Mutating an antibody against a carboxypeptidase regulatory-like domain

The binder covers a surface of strands and loops on a carboxypeptidase regulatory-like domain-containing protein from Actinomycetes. The strands present an arginine, several threonines and nonpolar side chains, while the loops mix small residues with a tyrosine and a proline.

The target sequence, which may be one domain of the protein: MRLDPGAHVHGTVRNRAGHPVDDARVTLLDAAGNTVATTVTDAHGAYAFNDLDTGDYTVIASGYAPQAVPLRVSGEGEKDADMNLGH

The starting binder, an antibody Fv: VH: QVQLQQSGAELVKPGASVKLSCKASGYTSPVPFMNWVRQRPEQGLEWIGWIFPLNGKIQYNEKFKGKATLTTDTSSSTAYMQLSRLTSEDSAVYFCARWDFPDDNMYWGQGTLVTVSA VL: DIVMTQSPATLSVTPGDRVSLSCRASQSINNLLHWYQQKSHESPRLLIKYASELVSGIPSRFSGSGSGSDFTLSINSVEPEDVGVYYCQNNNRVPRTFGAGTKLELK

Folding the sequences together gives this model.
């Protein structure tokens, strides 16, 4: 098995007023529908997923008026997937 | 609170197709996963698949690929499952179940009985 | 497909008993496991999500533990209304398979 450092995805979850949302669950699905990871946001609304393989993903933030964002990951590096609840 | 109302029981002959519906009402999220689950008589639960209306993605249990076809009508908040080429082995109760992200919870419909009889 | 193996198949209990229901996954599913209760002639309902998070409105006598491939649903003092079938579900991989269920019945 070849081990390449993957991409890192990070972002923030905010409400309509632009305030960070603490303790929101963020779920990462791959293209096949597998749940790759889940996490919760911190006090600053921040979340991260590390060492992602190349592929298409869906990032879902749970909470009031949830949001799902398609995310393409290719190569290595940092990706940003900020999300706003309440839209 | 999300409520799921499924269509009524079906009595059909082998080889037929049926289209089951599942209508969501109440405080609905724009980002639901609608799951479909089969329960044959005196047996457990079998995951058929899900549809994600926001982006139109559909995932099937390979066992049901070609048997089940999932669609939605977002304007009526209704999910559909068509079951094709029915045999007696398809006689079961079919549930829809919606994962609702605001509550981070799953809500189930009442089930639709499908009976396949010659 | 991930095979979810539940044991025992049937569990006969007396009200007040502390019981544990086992669920094993054929490969690691981290904490991505849900538990459901289905009473006779009813739809299933979610009891525990993500292995250990109690769903709002579910009695506190229910609890879940485990991660990886070994999971347990516990009822610390069984009530007569707890009779039914309990299913675990892999929420990690497609297909999102269920176990065969554990039937909880009164002696």
């Amino acid at each position: 098995m070849r081990l390449d450092p993957g991409a890192h995805v990070h972002g923030t979850v905010r409400n309509r007023a632009g305030h960070p949302v603490d303790d929101a669950r963020v779920t990462l699905l791959d293209a096949a529908g597998n749940t790759v990871a889940t996490t919760v946001t911190d006090a600053h609304g921040a979340y991260a997923f590390n060492d992602l393989d190349t592929g298409d993903y869906t990032v879902i933030a749970s909470g009031y008026a949830p949001q799902a964002v398609p995310l393409r990951v290719s190569g290595e590096g940092e990706k940003d997937a900020d999300m706003n609840l309440g839209h | 609170q999300v409520q799921l109302q499924q269509s009524g029981a079906e009595l059909v002959k082998p080889g037929a197709s049926v289209k089951l519906s599942c209508k969501a009402s109440g405080y609905t999220s724009p980002v639901p996963f609608m799951n479909w689950v089969r329960q044959r008589p005196e047996q457990g639960l079998e995951w058929i698949g899900w549809i994600f209306p926001l982006n139109g993605k559909i995932q099937y249990n390979e066992k049901f690929k070609g048997k089940a076809t999932l669609t939605t009508d977002t304007s009526s908040s209704t999910a559909y499952m068509q079951l094709s080429r029915l045999t007696s082995e398809d006689s079961a109760v079919y549930f829809c179940a919606r994962w609702d992200f605001p509550d981070d919870n799953m809500y189930w419909g009442q089930g639709t009985l499908v009976t396949v009889s010659a | 497909d991930i095979v979810m193996t539940q044991s025992p198949a049937t569990l006969s209990v007396t009200p007040g008993d502390r019981v544990s229901l086992s669920c094993r996954a054929s490969q690691s599913i981290n904490n991505l496991l849900h538990w459901y209760q289905q009473k006779s002639h009813e739809s299933p309902r979610l009891l525990i999500k993500y292995a250990s998070e109690l769903v709002s409105g579910i009695p506190s006598r229910f609890s879940g533990s485990g991660s990886g491939s070994d999971f347990t649903l516990s009822i610390n003092s069984v009530e007569p209304e707890d009779v039914g079938v309990y299913y675990c579900q892999n929420n990690n991989r497609v297909p999102r398979t269920f176990g065969a269920g554990t039937k909880l019945e009164l002696k």

Binder residues are labelled heavy or light and numbered sequentially along each chain, rather than by an antibody convention. All structures and binding changes here are computed predictions, not experimental observations. Each variant is made from the running best, initially the starting binder, and compared with it.

1. The mutations are L to F at heavy position 54, N to K at light position 92 and R to K at light position 93. Heavy L54 rests on target A68, light N92 pairs backbones with target T35, and light R93 touches target N34. True or false: this variant and the starting binder are predicted to bind about equally?

Result: False; the variant is predicted to bind better and becomes the running best. All three contacts persist, and light K92 adds a hydrogen bond to the backbone of target T35. Elsewhere, heavy D104 gains one to target S62. These bonds or the larger ring may help, but no single mutation can be credited.

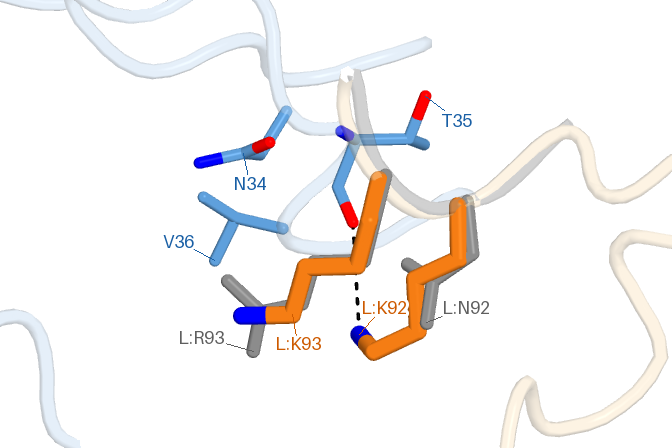
Light N to K at position 92 and R to K at position 93, with old side chains gray, new ones orange, and target N34, T35 and V36 blue. These views use one predicted model apiece and draw its polar contacts as dashes; only those that persist from model to model count as bonds in the text.

2. This variant combines F to R at heavy position 33, K to H at heavy position 57 and L to I at light position 32. Heavy F33 lies against target L29 and I60, heavy K57 grazes target A31, and light L32 touches target T35. Does predicted binding drop?

Result: Yes, steeply, and the running best stays. The variant cannot be placed reliably, so its contacts are unknown. Putting a charged arginine against two nonpolar side chains is one possible cause.

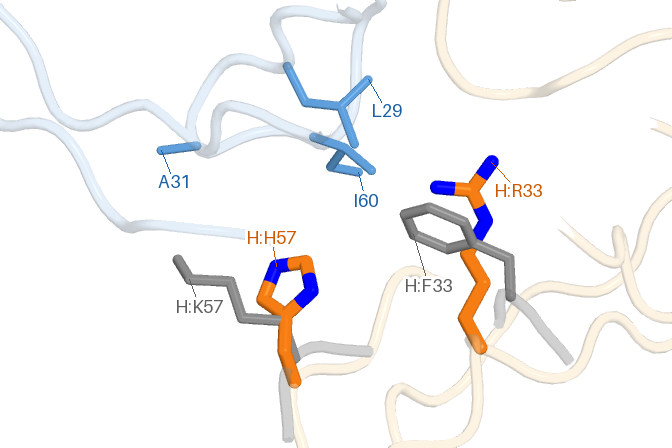
Heavy F to R at position 33 and K to H at position 57, overlaid on the earlier pose beside target L29, A31 and I60.

3. Heavy F52 sits against target I60. What does F to L at heavy position 52 do to predicted affinity?

Result: It lowers it, and the mutation is discarded. Leucine only brushes target T58, and heavy S29 and V31 lose contact with target P66. The smaller side chain probably cannot cover the strand surface as the ring does, even though both are hydrophobic.

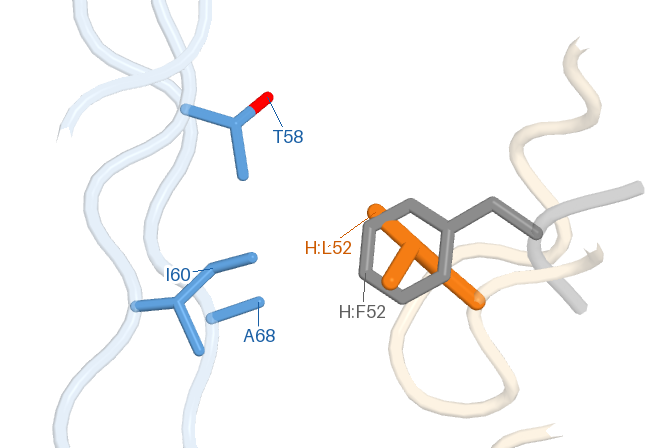
Heavy F to L at position 52, with target T58, I60 and A68.

4. The mutation is R to L at light position 96, in CDR-L3, where arginine hydrogen-bonds to target T35 and the backbone of target G33. True or false: predicted binding stays about equal to that of the running best?

Result: False; the variant is predicted to bind worse and is set aside. Leucine makes no lasting contact, and heavy Q59 and light V94 come away from target G33. This target loop likely suits a long hydrogen-bond donor, which leucine cannot supply.

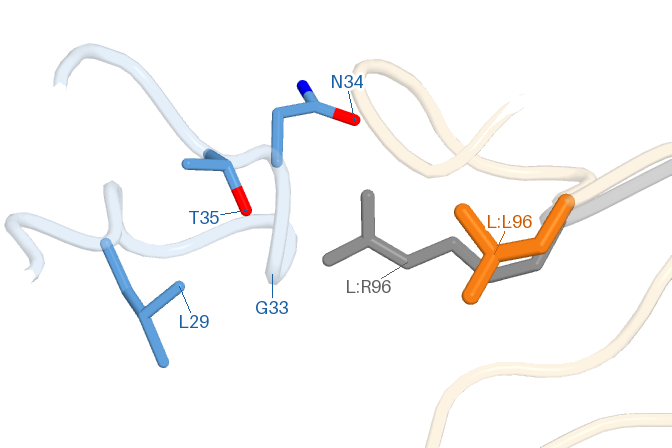
Light R to L at position 96, with target L29, G33, N34 and T35.

5. Light K92 pairs backbones with target T35 and makes a further hydrogen bond to that residue's backbone. With K to Y at light position 92, does predicted binding drop?

Result: No, it holds about steady, and lysine stays. Tyrosine keeps the backbone pairing but loses the extra bond, which suggests that this bond contributes little by itself.

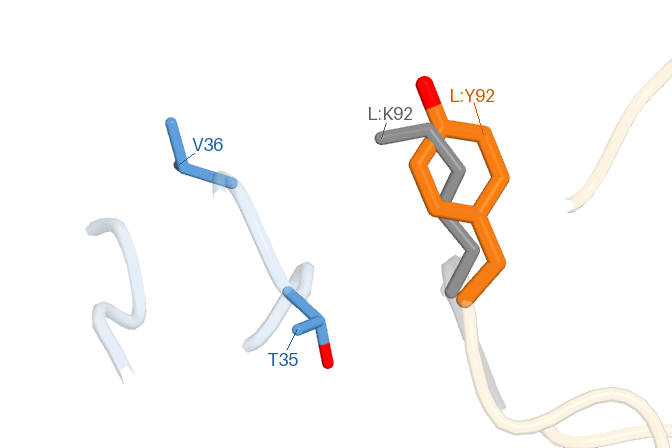
Light K to Y at position 92, with target T35 and V36.

6. Here D to E at heavy position 104 joins K to Q at light position 92 and R to M at light position 96. Heavy D104 forms a salt bridge with target R25 and a hydrogen bond to target S62. Both light residues bond to target T35, and light R96 also to target G33. What do these mutations do to predicted affinity?

Result: They lower it, and none is kept. Glutamate preserves both interactions and glutamine keeps the backbone pairing, but methionine only skims target G33. Light N91 also loses its bond to target T35. Given variant 4, removing the arginine is the likeliest cause.

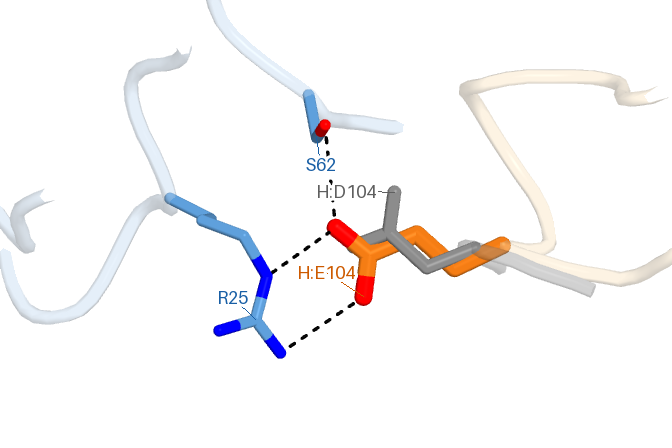
Heavy D to E at position 104, with target R25 and S62.

7. The mutation is F to E at heavy position 54, in CDR-H2, where the ring leans on target A68. True or false: the variant and the running best are predicted to bind about equally?

Result: False; predicted binding weakens, so phenylalanine stays. The binder shifts, glutamate hardly reaches target P66, and heavy S29 and V31 lose their hold on that proline. A carboxylate is costly to remove from water and probably fits this largely nonpolar patch poorly.

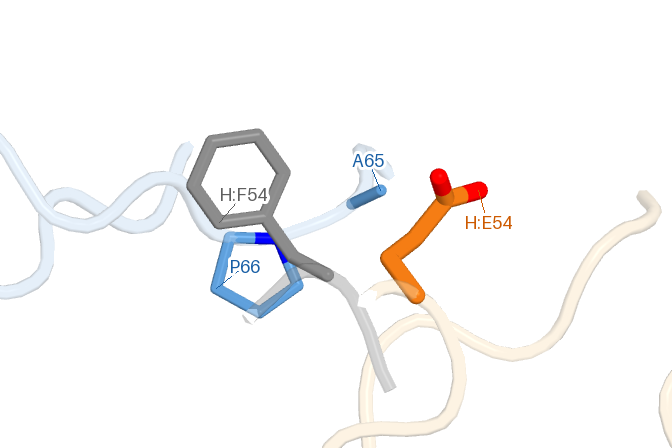
Heavy F to E at position 54, with the old binder overlaid on the new pose near target A65 and P66.

8. This variant pairs F to D at heavy position 54 with L to E at light position 32. The old residues touch target A68 and T35, respectively. Does modelled binding drop?

Result: Yes, it drops, and the running best is unchanged. Light E32 still touches target T35 and adds a hydrogen bond to target T38. Heavy D54, however, finds no stable partner, and heavy F33 leaves target L29 and I60. As in variant 7, trading the ring for an acid may be responsible.

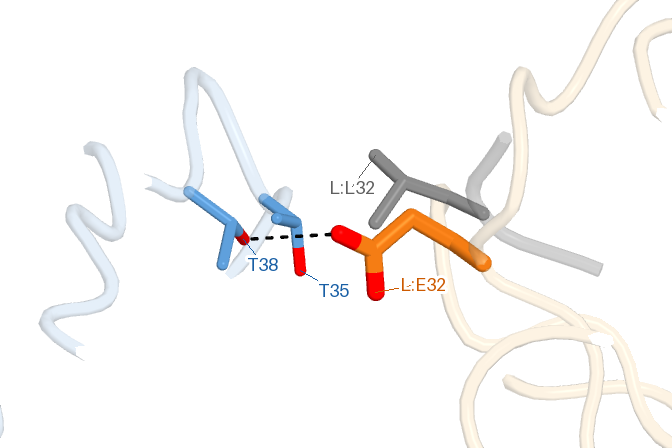
Light L to E at position 32, with target T35 and T38.

9. The mutations are Y to K at heavy position 27 and R to Y at light position 96. Heavy Y27 hydrogen-bonds to the backbone of target Y64, and light R96 to target G33 and T35. What happens to predicted affinity?

Result: It falls sharply, and both mutations are dropped. No dependable arrangement of the complex emerges. Disturbing the hydrogen bonds to both target loops at once may explain the size of the loss.

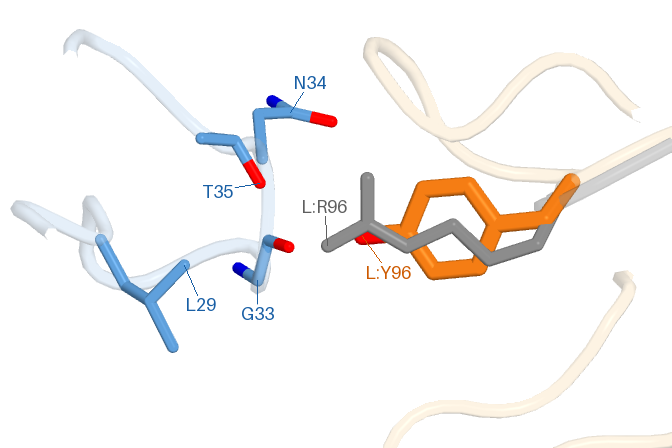
Light R to Y at position 96, overlaid on the earlier pose beside target L29, G33, N34 and T35.

10. Light N91 hydrogen-bonds through its backbone to target T35. True or false: N to F at light position 91 leaves predicted binding about the same?

Result: False; the variant is predicted to bind better and becomes the running best. Phenylalanine makes the same backbone bond and nothing new, so the contacts do not explain the gain. The ring might steady CDR-L3 from within the antibody.

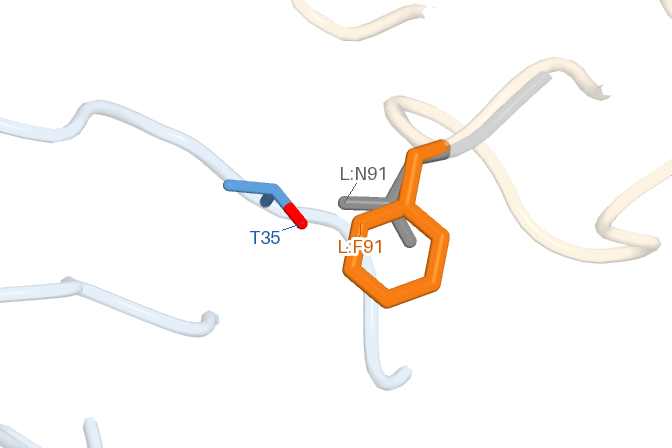
Light N to F at position 91, with target T35.

11. In the running best, heavy Y27 of CDR-H1 lies against target Y64. With Y to V at heavy position 27, does predicted binding drop?

Result: Yes, it drops, and tyrosine stays. Valine has no consistent contact, and heavy P102 also loses target Y64. A short, branched side chain seems unable to span the gap that the aromatic ring bridges.

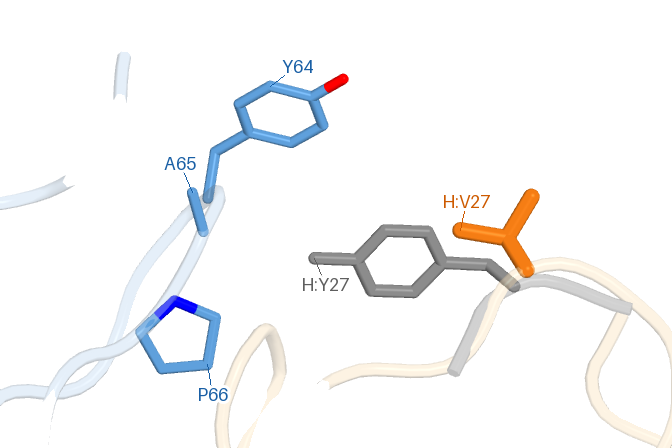
Heavy Y to V at position 27, with target Y64, A65 and P66.

12. This variant carries F to T at heavy position 101 and R to S at light position 96. Heavy F101, in CDR-H3, presses on target I60 and P66 while its backbone bonds to target S62 and G63. Light R96 bonds to target G33 and T35. What does the pair do to predicted affinity?

Result: It lowers it greatly, and neither mutation is kept. The binder shifts, heavy T101 touches only target S62, and light S96 has no steady partner. Heavy S29 and V31 also leave target P66. Shrinking two large side chains probably loosens both chains' grip together.

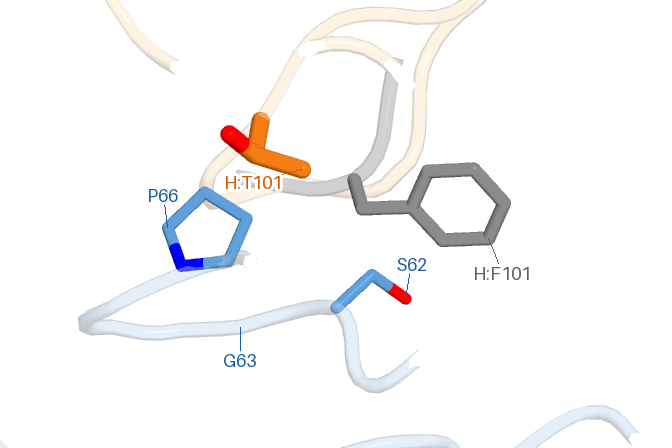
Heavy F to T at position 101, with the old binder overlaid on the new pose near target S62, G63 and P66.

13. The mutations are P to D at heavy position 30 and P to A at heavy position 102. Heavy P30 just brushes target P66, while heavy P102 rests on target Y64 and P66. True or false: the variant and the running best are predicted to bind about equally?

Result: False; predicted binding improves, making this the running best. Aspartate has no lasting contact, and alanine keeps only target P66. Heavy V31 gains target Q67, while heavy F33 loses target I60. These contacts offer no clear explanation, although replacing rigid prolines may let the loops settle more comfortably.

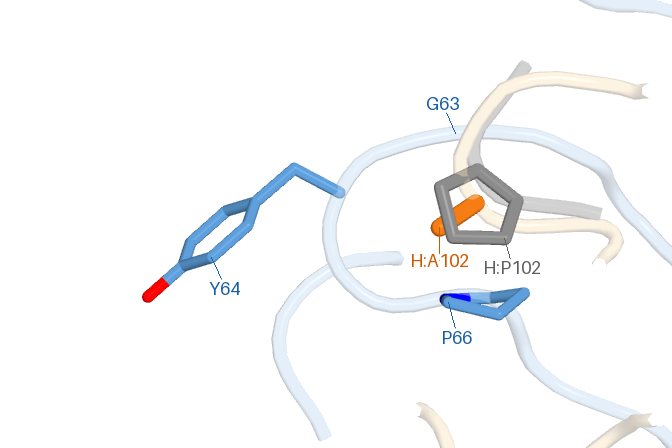
Heavy P to A at position 102, with target G63, Y64 and P66.

14. Here F to E at heavy position 33 joins E to S at light position 53 and V to I at light position 94. Heavy F33 touches target L29, and light E53 forms a salt bridge with target R25. Light V94 sits on target G33 and bonds through its backbone to target N34. Does predicted binding drop?

Result: No, it holds roughly steady, and the running best stays. Isoleucine keeps valine's contacts, glutamate scarcely meets target L29, and target R25 loses its salt bridges to both light position 53 and heavy D104. New packing may compensate: heavy F52 on target L29, heavy F101 on target T27 and light Y50 on target T38.

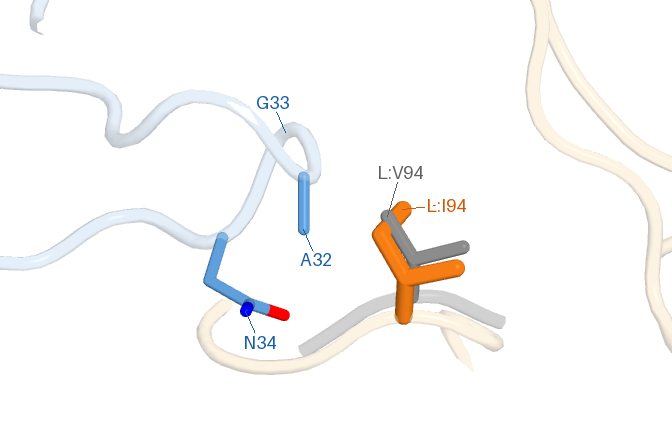
Light V to I at position 94, with target A32, G33 and N34.

15. The mutations are D to W at heavy position 104, L to T at light position 32 and V to L at light position 94. Heavy D104 engages target R25 and S62, light L32 meets target T35, and light V94 contacts target G33 and N34. What happens to predicted affinity?

Result: It falls a long way, and the variant is discarded. Its position on the target is too uncertain to assign contacts. Bulky tryptophan in a small acid's polar site is a plausible cause, though the light mutations may contribute.

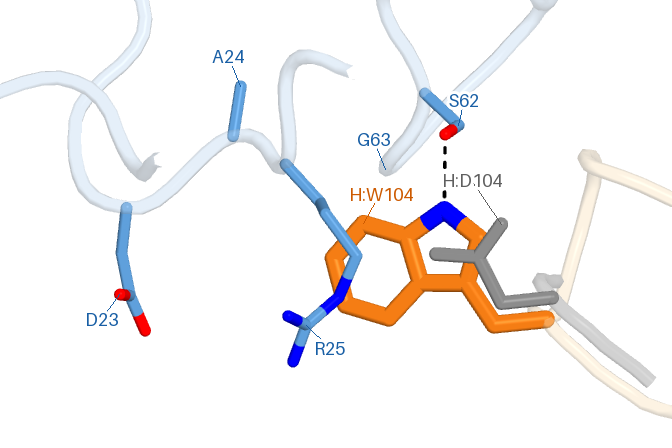
Heavy D to W at position 104, overlaid on the earlier pose beside target R25, S62 and G63.

16. This variant has W to H at heavy position 50 and Y to K at light position 50. The tryptophan covers target G33, and the tyrosine lies along target R25. True or false: predicted binding stays about the same?

Result: False; the variant is predicted to bind far worse, and the running best stands. There is no trustworthy structure to inspect. Lysine may repel target R25, and histidine may leave a gap over target G33, but the two effects cannot be separated.

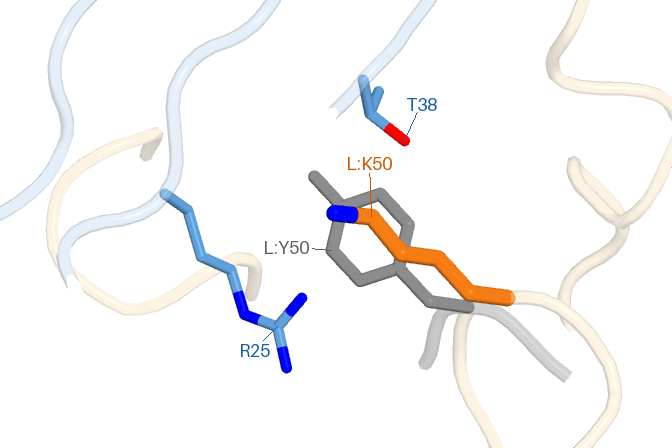
Light Y to K at position 50, overlaid on the earlier pose beside target R25 and T38.

17. The mutations are Q to H at heavy position 59, L to I at light position 32 and K to Y at light position 93. The old residues touch target A32, T35 and N34, respectively. Does predicted binding drop?

Result: No, it stays about level, and the mutations are not adopted. All three contacts survive, and histidine adds contact with target G33 and a hydrogen bond to the backbone of target A32. Light K92 gains a bond to target V36, while light F91 and R96 lose theirs to target T35. Gains and losses appear to cancel.

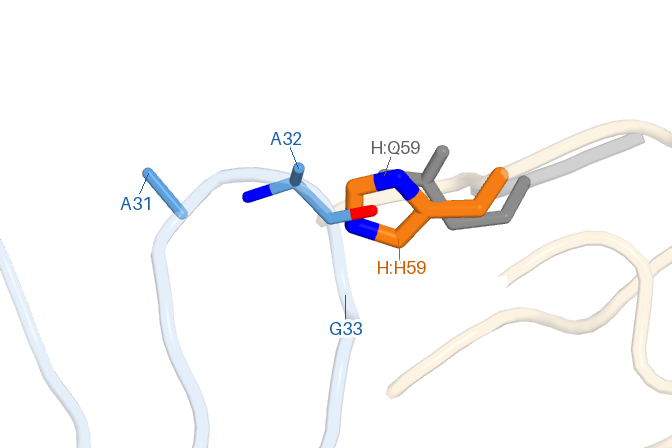
Heavy Q to H at position 59, with target A31, A32 and G33.

The best design overall is variant 13, which is predicted to bind far better than the start and has a confidently modelled interface. It carries heavy D30, F54 and A102 and light F91, K92 and K93, gathered from variants 1, 10 and 13.

Its sequence: VH: QVQLQQSGAELVKPGASVKLSCKASGYTSDVPFMNWVRQRPEQGLEWIGWIFPFNGKIQYNEKFKGKATLTTDTSSSTAYMQLSRLTSEDSAVYFCARWDFADDNMYWGQGTLVTVSA VL: DIVMTQSPATLSVTPGDRVSLSCRASQSINNLLHWYQQKSHESPRLLIKYASELVSGIPSRFSGSGSGSDFTLSINSVEPEDVGVYYCQNFKKVPRTFGAGTKLELK

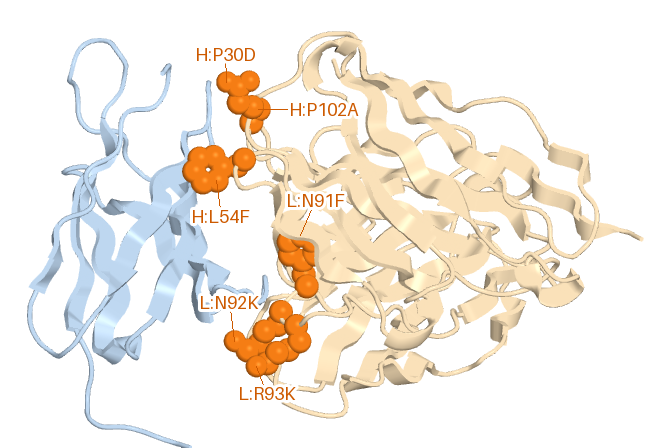
The whole final complex, with the target pale blue, the binder pale orange and side chains that differ from the start as orange spheres.

What does this target want from a binder? Over its nonpolar surface, the predictions favor aromatic side chains: heavy Y27 on target Y64, heavy F52 on target I60, and heavy F54 across target T58, A68, V69 and P70. Heavy F101 on target I60 and P66 probably belongs with them, although it is never mutated alone. Along the target loop from G33 to T35, they favor backbone hydrogen bonds from CDR-L3 and a long donor, arginine, at light position 96. Light F91 and the heavy D30 and A102 pair are also favored, for less clear reasons, while light positions 92 to 94 tolerate some variety.

The predictions argue against smaller aliphatic residues at heavy positions 27 and 52, acids at heavy position 54 and replacing light R96. Near target R25 the salt bridges appear dispensable in one combination, but bulk at heavy position 104 and positive charge at light position 50 both look risky, on the evidence of combined mutations only.